# Mutating a minibinder against regulatory protein ArsR

The target was the regulatory protein ArsR from Fluviicola.

Target sequence: MGTSKIYPYSNQTLQLAQIAKSLGHPARITIIKYLFENHKATNESFQRITTLSKSTISKHIKELVLANLVYSDYREFEGNYYLKPEAGLLIEMLIQEINQ

Starting binder sequence: SINLLKIRVEYDGKKYTLLETFNLMKKASKNGDERELKELKRELAKALEENGVLPFEAVDFDGMSADEVMGEVYRRIKAAQ

The two are predicted to dock like this:
Amino acid sequence: MGTSKIYPYSNQTLQLAQIAKSLGHPARITIIKYLFENHKATNESFQRITTLSKSTISKHIKELVLANLVYSDYREFEGNYYLKPEAGLLIEMLIQEINQ
Amino acid sequence: SINLLKIRVEYDGKKYTLLETFNLMKKASKNGDERELKELKRELAKALEENGVLPFEAVDFDGMSADEVMGEVYRRIKAAQ
């Protein structure tokens, strides 16, 4: 039995847990930090700073997009990624949830 | 620092957490319910002001998406620190 006791969690705790899950990899922390510092980036930018392949970066980006922390601008030929406007607030709320 | 988890927004006779309020705003926007979205923005601004997050000129979130409102709240909280 590898399962702990199950509690009913609030919707807020469940939402914040998904944010925490999306940040639970060094590459994704690196990507988020880069976006906070640089405003926008490409897959190639992320490849350079992480030394990971294009396909691996795409999987990490997908996780961050599904968590609503990152979005893409599919403007012609310039495919950029950005932090969602709410990303900072969600991360701050996660930290406060843990610290209470 | 400001305790975001203790903020409550009163709307339609019920109190919501900050995160619940943002989710209601996203739903109102998806449904095209501009009146509900405007009321939620107004009540959110009031709650933020009461908790020491002082957006100004009535914290006018008019024209902002729910996501943009969240970003503005974050910027003001960081500025207050």

All structures and binding outcomes here were predicted by computation, not measured.

## Trial 1: p.Ile2Trp/p.Leu5Met/p.Leu18Lys/p.Phe22Ala

These four mutations gave a large predicted loss against the starting design, which remained the incumbent. Binder Leu5 had rested against target Met93, Gln96, Glu97 and Gln100, and binder Phe22 against target Leu89. The variant could not be placed reliably, so its contacts were unknown. Removing an aromatic ring while putting a lysine near target Met93 may have spoiled a hydrophobic patch.

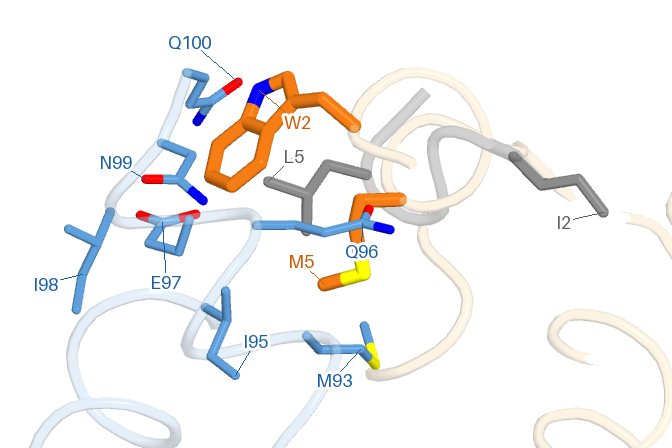
Mutations p.Leu5Met/p.Ile2Trp are overlaid on the earlier pose near target Met93, Gln96 and Glu97, with old side chains gray, new ones orange and target residues blue. Each close-up shows one of several predicted models, with close polar atoms joined by dashes; the description keeps to bonds found in a majority of the models.

## Trial 2: p.Leu4Tyr/p.Leu5Tyr/p.Met70Glu/p.Tyr74Ala

This variant was predicted to bind far more weakly, and its position on the target was uncertain. In the incumbent's third helix, Met70 had touched target Glu86, Leu89 and Leu90, while Tyr74 covered target Gly88 and Leu89. Glutamate plausibly suited neither the leucines nor the neighboring acid, and alanine offered little surface, although the two loop tyrosines could also have contributed.

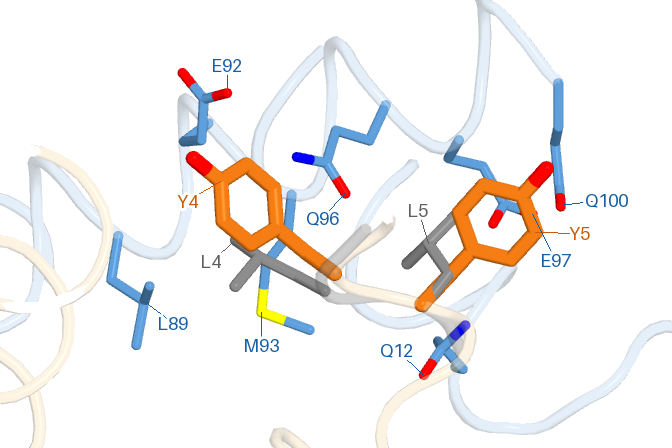
Mutations p.Leu4Tyr/p.Leu5Tyr are overlaid on the earlier pose beside target Glu92, Met93 and Gln96.

## Trial 3: p.Asn3His

The p.Asn3His mutation was predicted to be neutral and was not kept. Asparagine at this binder loop position only grazed target Gln96, and histidine did the same. With so little contact, there was apparently little to lose or gain.

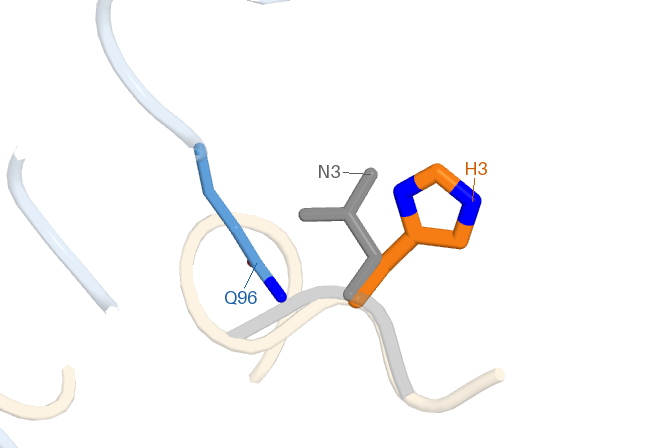
Mutation p.Asn3His is shown with target Gln96.

## Trial 4: p.Ile2Ala

With p.Ile2Ala, predicted binding was essentially unchanged, and the incumbent stayed. Both residues hydrogen-bonded to target Gln96 through the binder's backbone, which probably explains why the side chain could be shortened. Binder Leu4 lost its contact with target Glu92 at no evident cost.

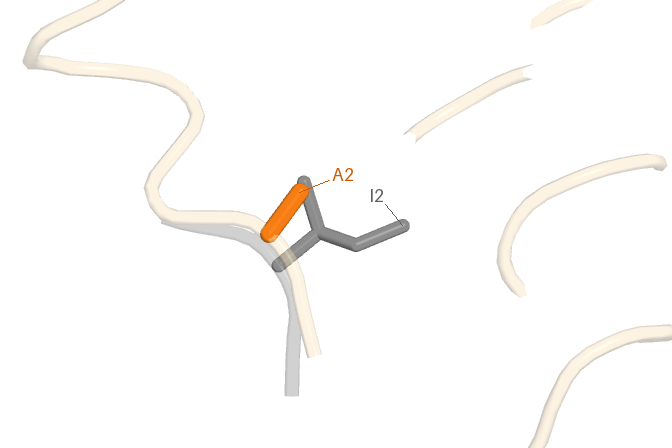
Mutation p.Ile2Ala is shown with no target residue near enough to draw.

## Trial 5: p.Leu4His/p.Leu5Thr/p.Tyr74Arg

Together, these mutations were predicted to be strongly deleterious. Binder Leu4 had nestled against target Glu92, Met93 and Gln96, with a backbone hydrogen bond to the last. No dependable complex emerged for the variant. Making both the loop and the third helix more polar may have weakened two separate footholds at once.

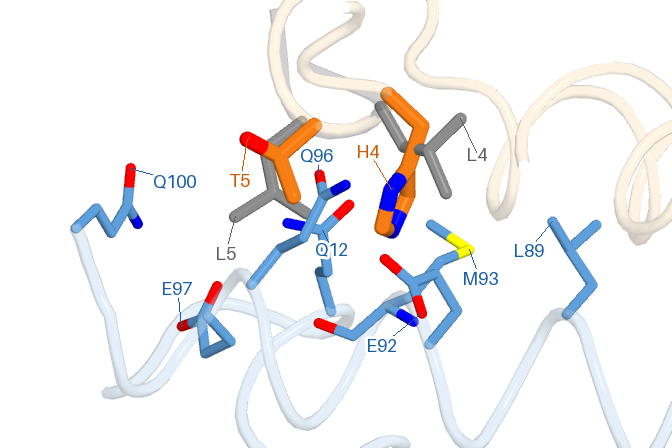
Mutations p.Leu5Thr/p.Leu4His are superimposed on the earlier pose near target Glu92, Met93 and Gln96.

## Trial 6: p.Leu4Tyr/p.Leu5Phe/p.Val73Glu

By the model, this variant was much less likely to bind, and it had no trustworthy placement. Binder Val73, in the third helix, had lain against target Leu89, where a carboxylate would be costly to bury. The aromatic rings may also have crowded the space that the two loop leucines had filled.

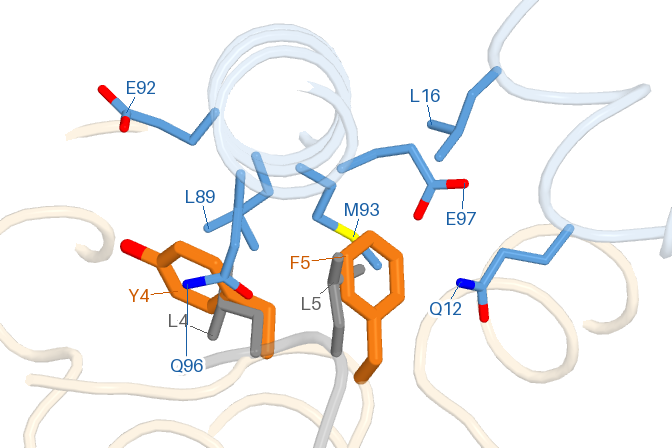
Mutations p.Leu5Phe/p.Leu4Tyr appear with target Leu89, Met93 and Gln96.

## Trial 7: p.Asp67Ser

The p.Asp67Ser mutation brought a predicted gain and entered the incumbent. In the binder's third helix, Asp67 had formed a salt bridge with target Lys84 but also pressed against the like-charged Glu86. Serine gave up the bridge, hydrogen-bonded to target Glu86 and contacted target Pro85. Turning a repulsion into a hydrogen bond seems to have outweighed the lost ion pair, a reason to judge any salt bridge together with its neighbors.

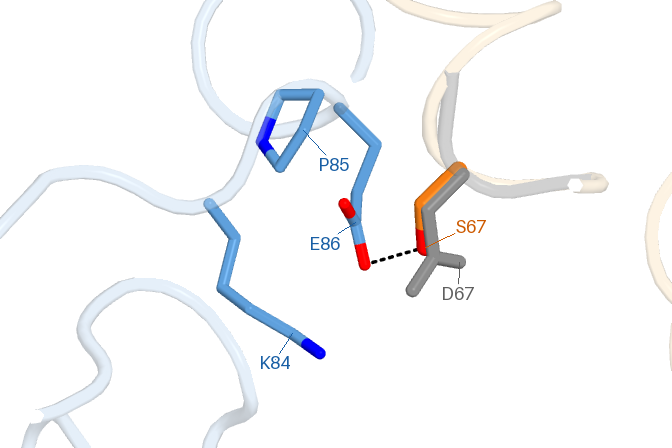
Mutation p.Asp67Ser is shown beside target Lys84, Pro85 and Glu86.

## Trial 8: p.Leu18Arg/p.Phe22Ile/p.Asn23Tyr/p.Ser67Leu

This set was predicted to diminish binding sharply relative to the new incumbent. In the binder's first helix, Leu18 and Phe22 had touched target Met93 and Leu89, respectively, and Asn23 had hydrogen-bonded to target Gln15. Leucine at binder position 67 could not reproduce serine's hydrogen bond, but with several changes and no reliable complex, the cause stayed unresolved.

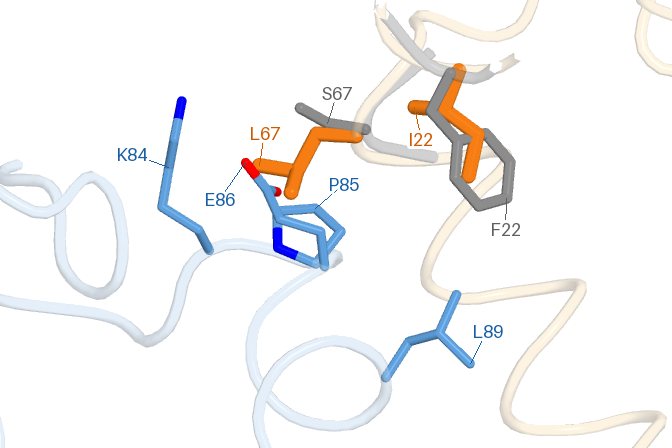
Mutations p.Ser67Leu/p.Phe22Ile are overlaid on the earlier pose near target Pro85, Glu86 and Leu89.

## Trial 9: p.Asn3Arg/p.Leu5Asn/p.Glu49Arg

This combination was predicted to boost binding, and all three mutations were carried forward. Binder Asn5 kept leucine's contact with target Gln96 and made hydrogen bonds to target Glu97 and the backbone of Met93. Binder Arg3 only brushed target Gln96 and Gln100, and position 49 had no lasting contact before or after. The amide may have suited this partly polar edge, but its effect was not separated from the added positive charge.

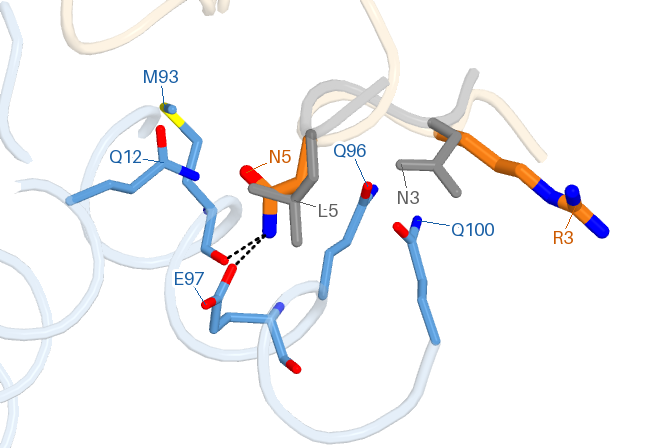
Mutations p.Leu5Asn/p.Asn3Arg appear with target Met93, Gln96, Glu97 and Gln100.

## Trial 10: p.Leu4Phe/p.Leu19Asn/p.Phe22Arg/p.Ser67Trp

These mutations produced a large predicted loss and left the binding mode undefined. Leu19, in the binder's first helix, had fitted among target Gln12, Gln15, Leu16 and Met93, and asparagine would offer less nonpolar surface there. Tryptophan also removed the hydroxyl that faced target Glu86. Binder Phe22 had no persistent contact in this incumbent, making its role harder to judge.

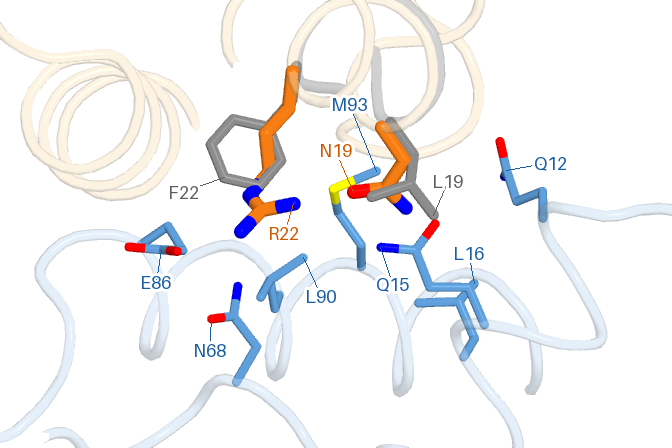
Mutations p.Leu19Asn/p.Phe22Arg are superimposed on the earlier pose near target Gln15, Leu16 and Met93.

## Trial 11: p.Asn5Glu/p.Asn23Tyr/p.Ser67Ala

The resulting design was predicted to bind much more weakly. Hydrogen bonds disappeared at all three binder sites: from position 5 to target Met93 and Glu97, from 23 to target Gln15, and from 67 to target Glu86. Binder Ala67 still touched target Pro85, and binder Tyr74 gained contacts with target Phe36 and Glu92. That packing apparently could not make up for the missing polar interactions.

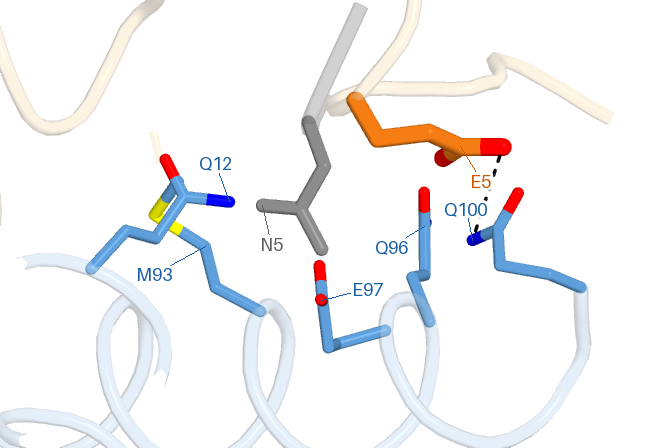
Mutation p.Asn5Glu is shown near target Met93, Gln96, Glu97 and Gln100.

## Trial 12: p.Glu36Ala/p.Glu43Arg/p.Ala45Lys/p.Ile77Val

These four mutations were predicted to be beneficial and joined the incumbent. The three in the binder's second helix had no sustained target contact before or after. Shortening binder Ile77 removed a faint touch on target Leu89, which binder Leu4 now reached. The contacts did not clearly explain the gain. A more positive binder might complement target Glu86, Glu92 and Glu97 from a distance, but no variant isolated that effect.

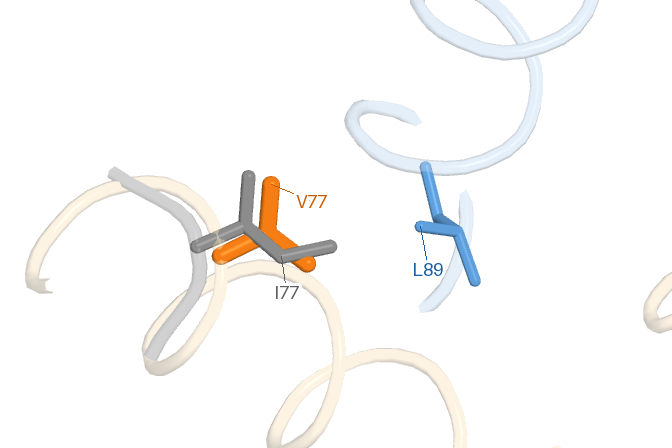
Mutation p.Ile77Val is shown with target Leu89.

## Trial 13: p.Leu19Phe

On its own, p.Leu19Phe was predicted to diminish binding and was dropped. The ring kept contact with target Gln12 and Gln15 but exchanged Leu16 for Met93. Binder Asn23 lost its hydrogen bond to target Gln15, and binder Thr17 its packing against target Gln12. Binder Phe22 switched from target Glu86 to Leu89, and binder Met70 gained target Leu90. The larger side chain probably disturbed its neighbors more than the new contacts repaid.

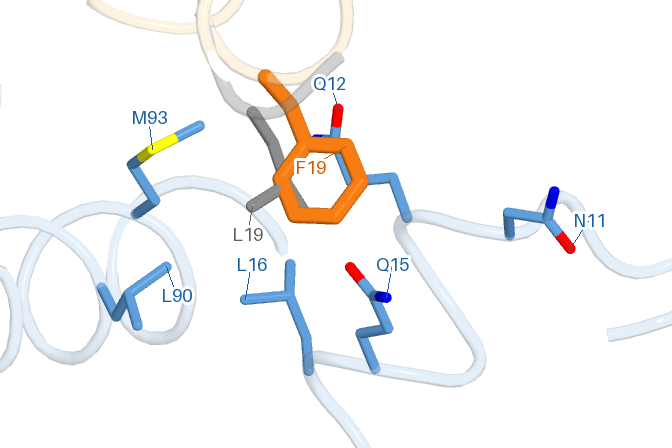
Mutation p.Leu19Phe appears among target Gln12, Gln15, Leu16 and Met93.

## Trial 14: p.Ile2Val/p.Arg3Ser/p.Asn5Thr/p.Lys30Ala

The model rated this variant less likely to bind than the incumbent. Binder Val2 kept the backbone bond to target Gln96. Binder Asn5 by now only skimmed the target, so its earlier hydrogen bonds had not persisted, and Thr5 actually made closer contact, with target Met93, Gln96 and Glu97. However, binder Thr17 lost a hydrogen bond to target Gln12. That, or the removal of two positive charges, may have accounted for the decline.

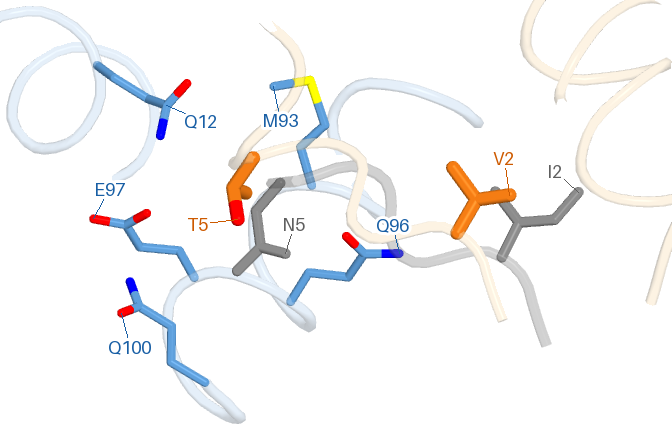
Mutations p.Asn5Thr/p.Ile2Val are shown beside target Met93, Gln96 and Glu97.

## Trial 15: p.Leu4Ser/p.Leu18Glu/p.Ser67Arg/p.Tyr74Leu

This group was predicted to be severely deleterious, and no credible bound arrangement was found. Binder Leu4 had spanned target Leu89, Glu92, Met93 and Gln96, a surface that serine was probably too small and polar to cover. The simultaneous loss of the binder's Ser67 hydroxyl and Tyr74 ring could have compounded the damage.

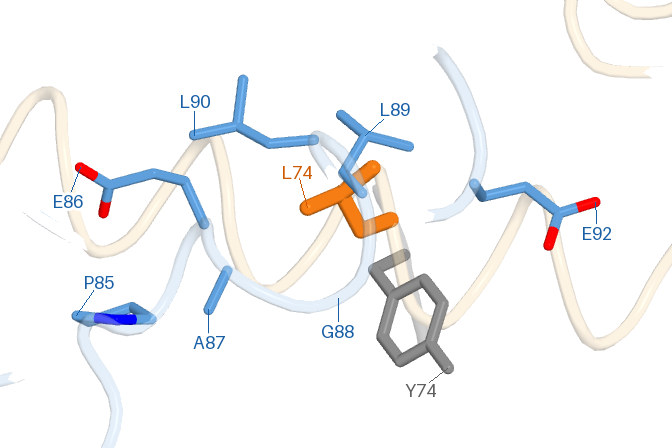
Mutation p.Tyr74Leu is overlaid on the earlier pose near target Gly88, Leu89 and Glu92.

## Trial 16: p.Ser29Ala/p.Phe56Asp/p.Phe61Trp

These mutations left predicted binding about level and were not retained. None of the three binder positions, one in the first helix and two in a loop, engaged the target consistently in either design. That likely explains the tolerance of such different chemistry, though it says little about the binder's own stability.

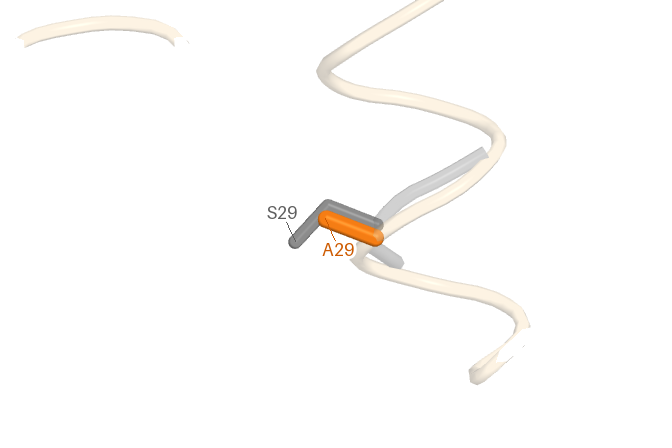
Mutation p.Ser29Ala appears with no target residue within drawing range.

## Trial 17: p.Ile2Ser/p.Ser67Lys/p.Gly71Asp

A large predicted loss followed these mutations, and the variant's placement was unreliable. Binder Gly71 had lain just within reach of target Pro85 and Glu86, so aspartate would add bulk and negative charge beside an acid. Binder Lys67 might in principle pair with that glutamate, but it may have been too long for the site serine occupied.

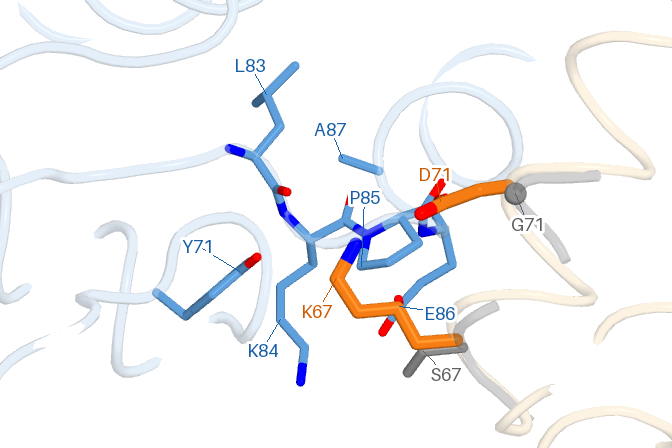
Mutations p.Ser67Lys/p.Gly71Asp are superimposed on the earlier pose beside target Lys84, Pro85 and Glu86.

## Trial 18: p.Arg3Met/p.Leu4Gln/p.Tyr74Leu

By the model, this design was far less likely to bind, and its contacts could not be assigned. Binder Leu4 and Tyr74 had both leaned on target Leu89. Glutamine would bring polarity to that patch, while branched leucine may have covered target Gly88 less well than a flat ring did.

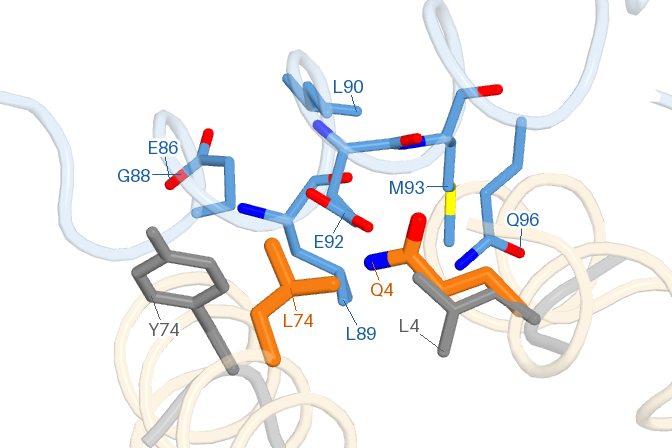
Mutations p.Leu4Gln/p.Tyr74Leu are overlaid on the earlier pose near target Gly88, Leu89 and Met93.

## Trial 19: p.Asn23Thr/p.Lys26Leu/p.Gly71Tyr

This trio was predicted to diminish binding greatly. Binder Thr23 lost asparagine's hydrogen bond to target Gln15, perhaps for lack of reach, and binder Leu26 lost lysine's light touch on the same residue. Binder Tyr71 settled against target Pro85, while binder Phe22 traded target Glu86 for Leu89. Binder Met70 reached target Leu90, and binder Gln81 hydrogen-bonded to target Glu92. These new contacts may have reflected a shifted fit around the added ring.

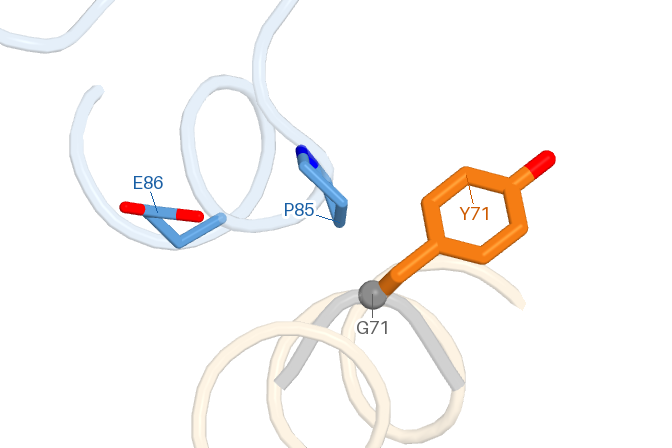
Mutation p.Gly71Tyr is shown with target Pro85 and Glu86.

## The final design and what the predictions favor

The best design was the incumbent from trial 12, predicted to bind far more tightly than the start and modeled in a confident complex. It carried p.Asn3Arg/p.Leu5Asn/p.Glu36Ala/p.Glu43Arg/p.Ala45Lys/p.Glu49Arg/p.Asp67Ser/p.Ile77Val.

Final binder sequence: SIRLNKIRVEYDGKKYTLLETFNLMKKASKNGDERALKELKRRLKKALRENGVLPFEAVDFDGMSASEVMGEVYRRVKAAQ

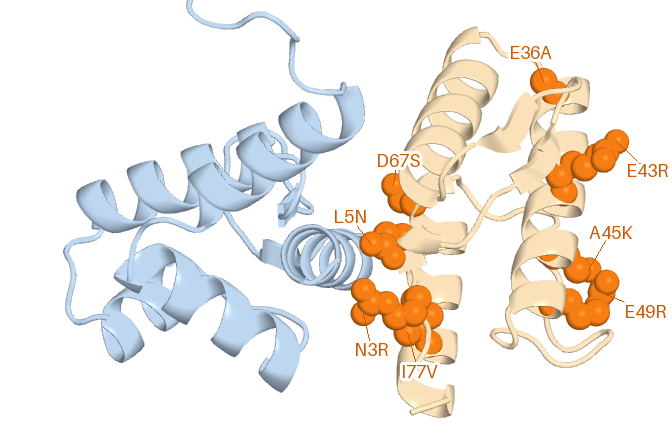
The whole final complex is shown with the target pale blue, the binder pale orange and side chains that differ from the start as orange spheres.

The predictions favored hydrophobic cover around target Leu89, supplied by binder Leu4, Met70, Val73 and aromatic Tyr74, although these positions were only ever changed in combinations. At binder position 19, facing target Gln12, Gln15 and Leu16, they preferred leucine to the bulkier phenylalanine.

Around that center, they favored compact, neutral hydrogen-bonding residues: most clearly binder Ser67 opposite target Glu86, and less directly binder Asn23 and Thr17 opposite target Gln15 and Gln12. The binder's backbone at positions 2 and 4 held target Gln96. Asparagine at binder position 5 and extra positive charge away from the interface accompanied predicted gains, but neither was tested alone.

By the model, the changes to avoid were acids beside target Glu86, large side chains at binder positions 67 and 71, polar or oversized replacements in the hydrophobic center, and extra packing obtained at the expense of the surrounding hydrogen bonds.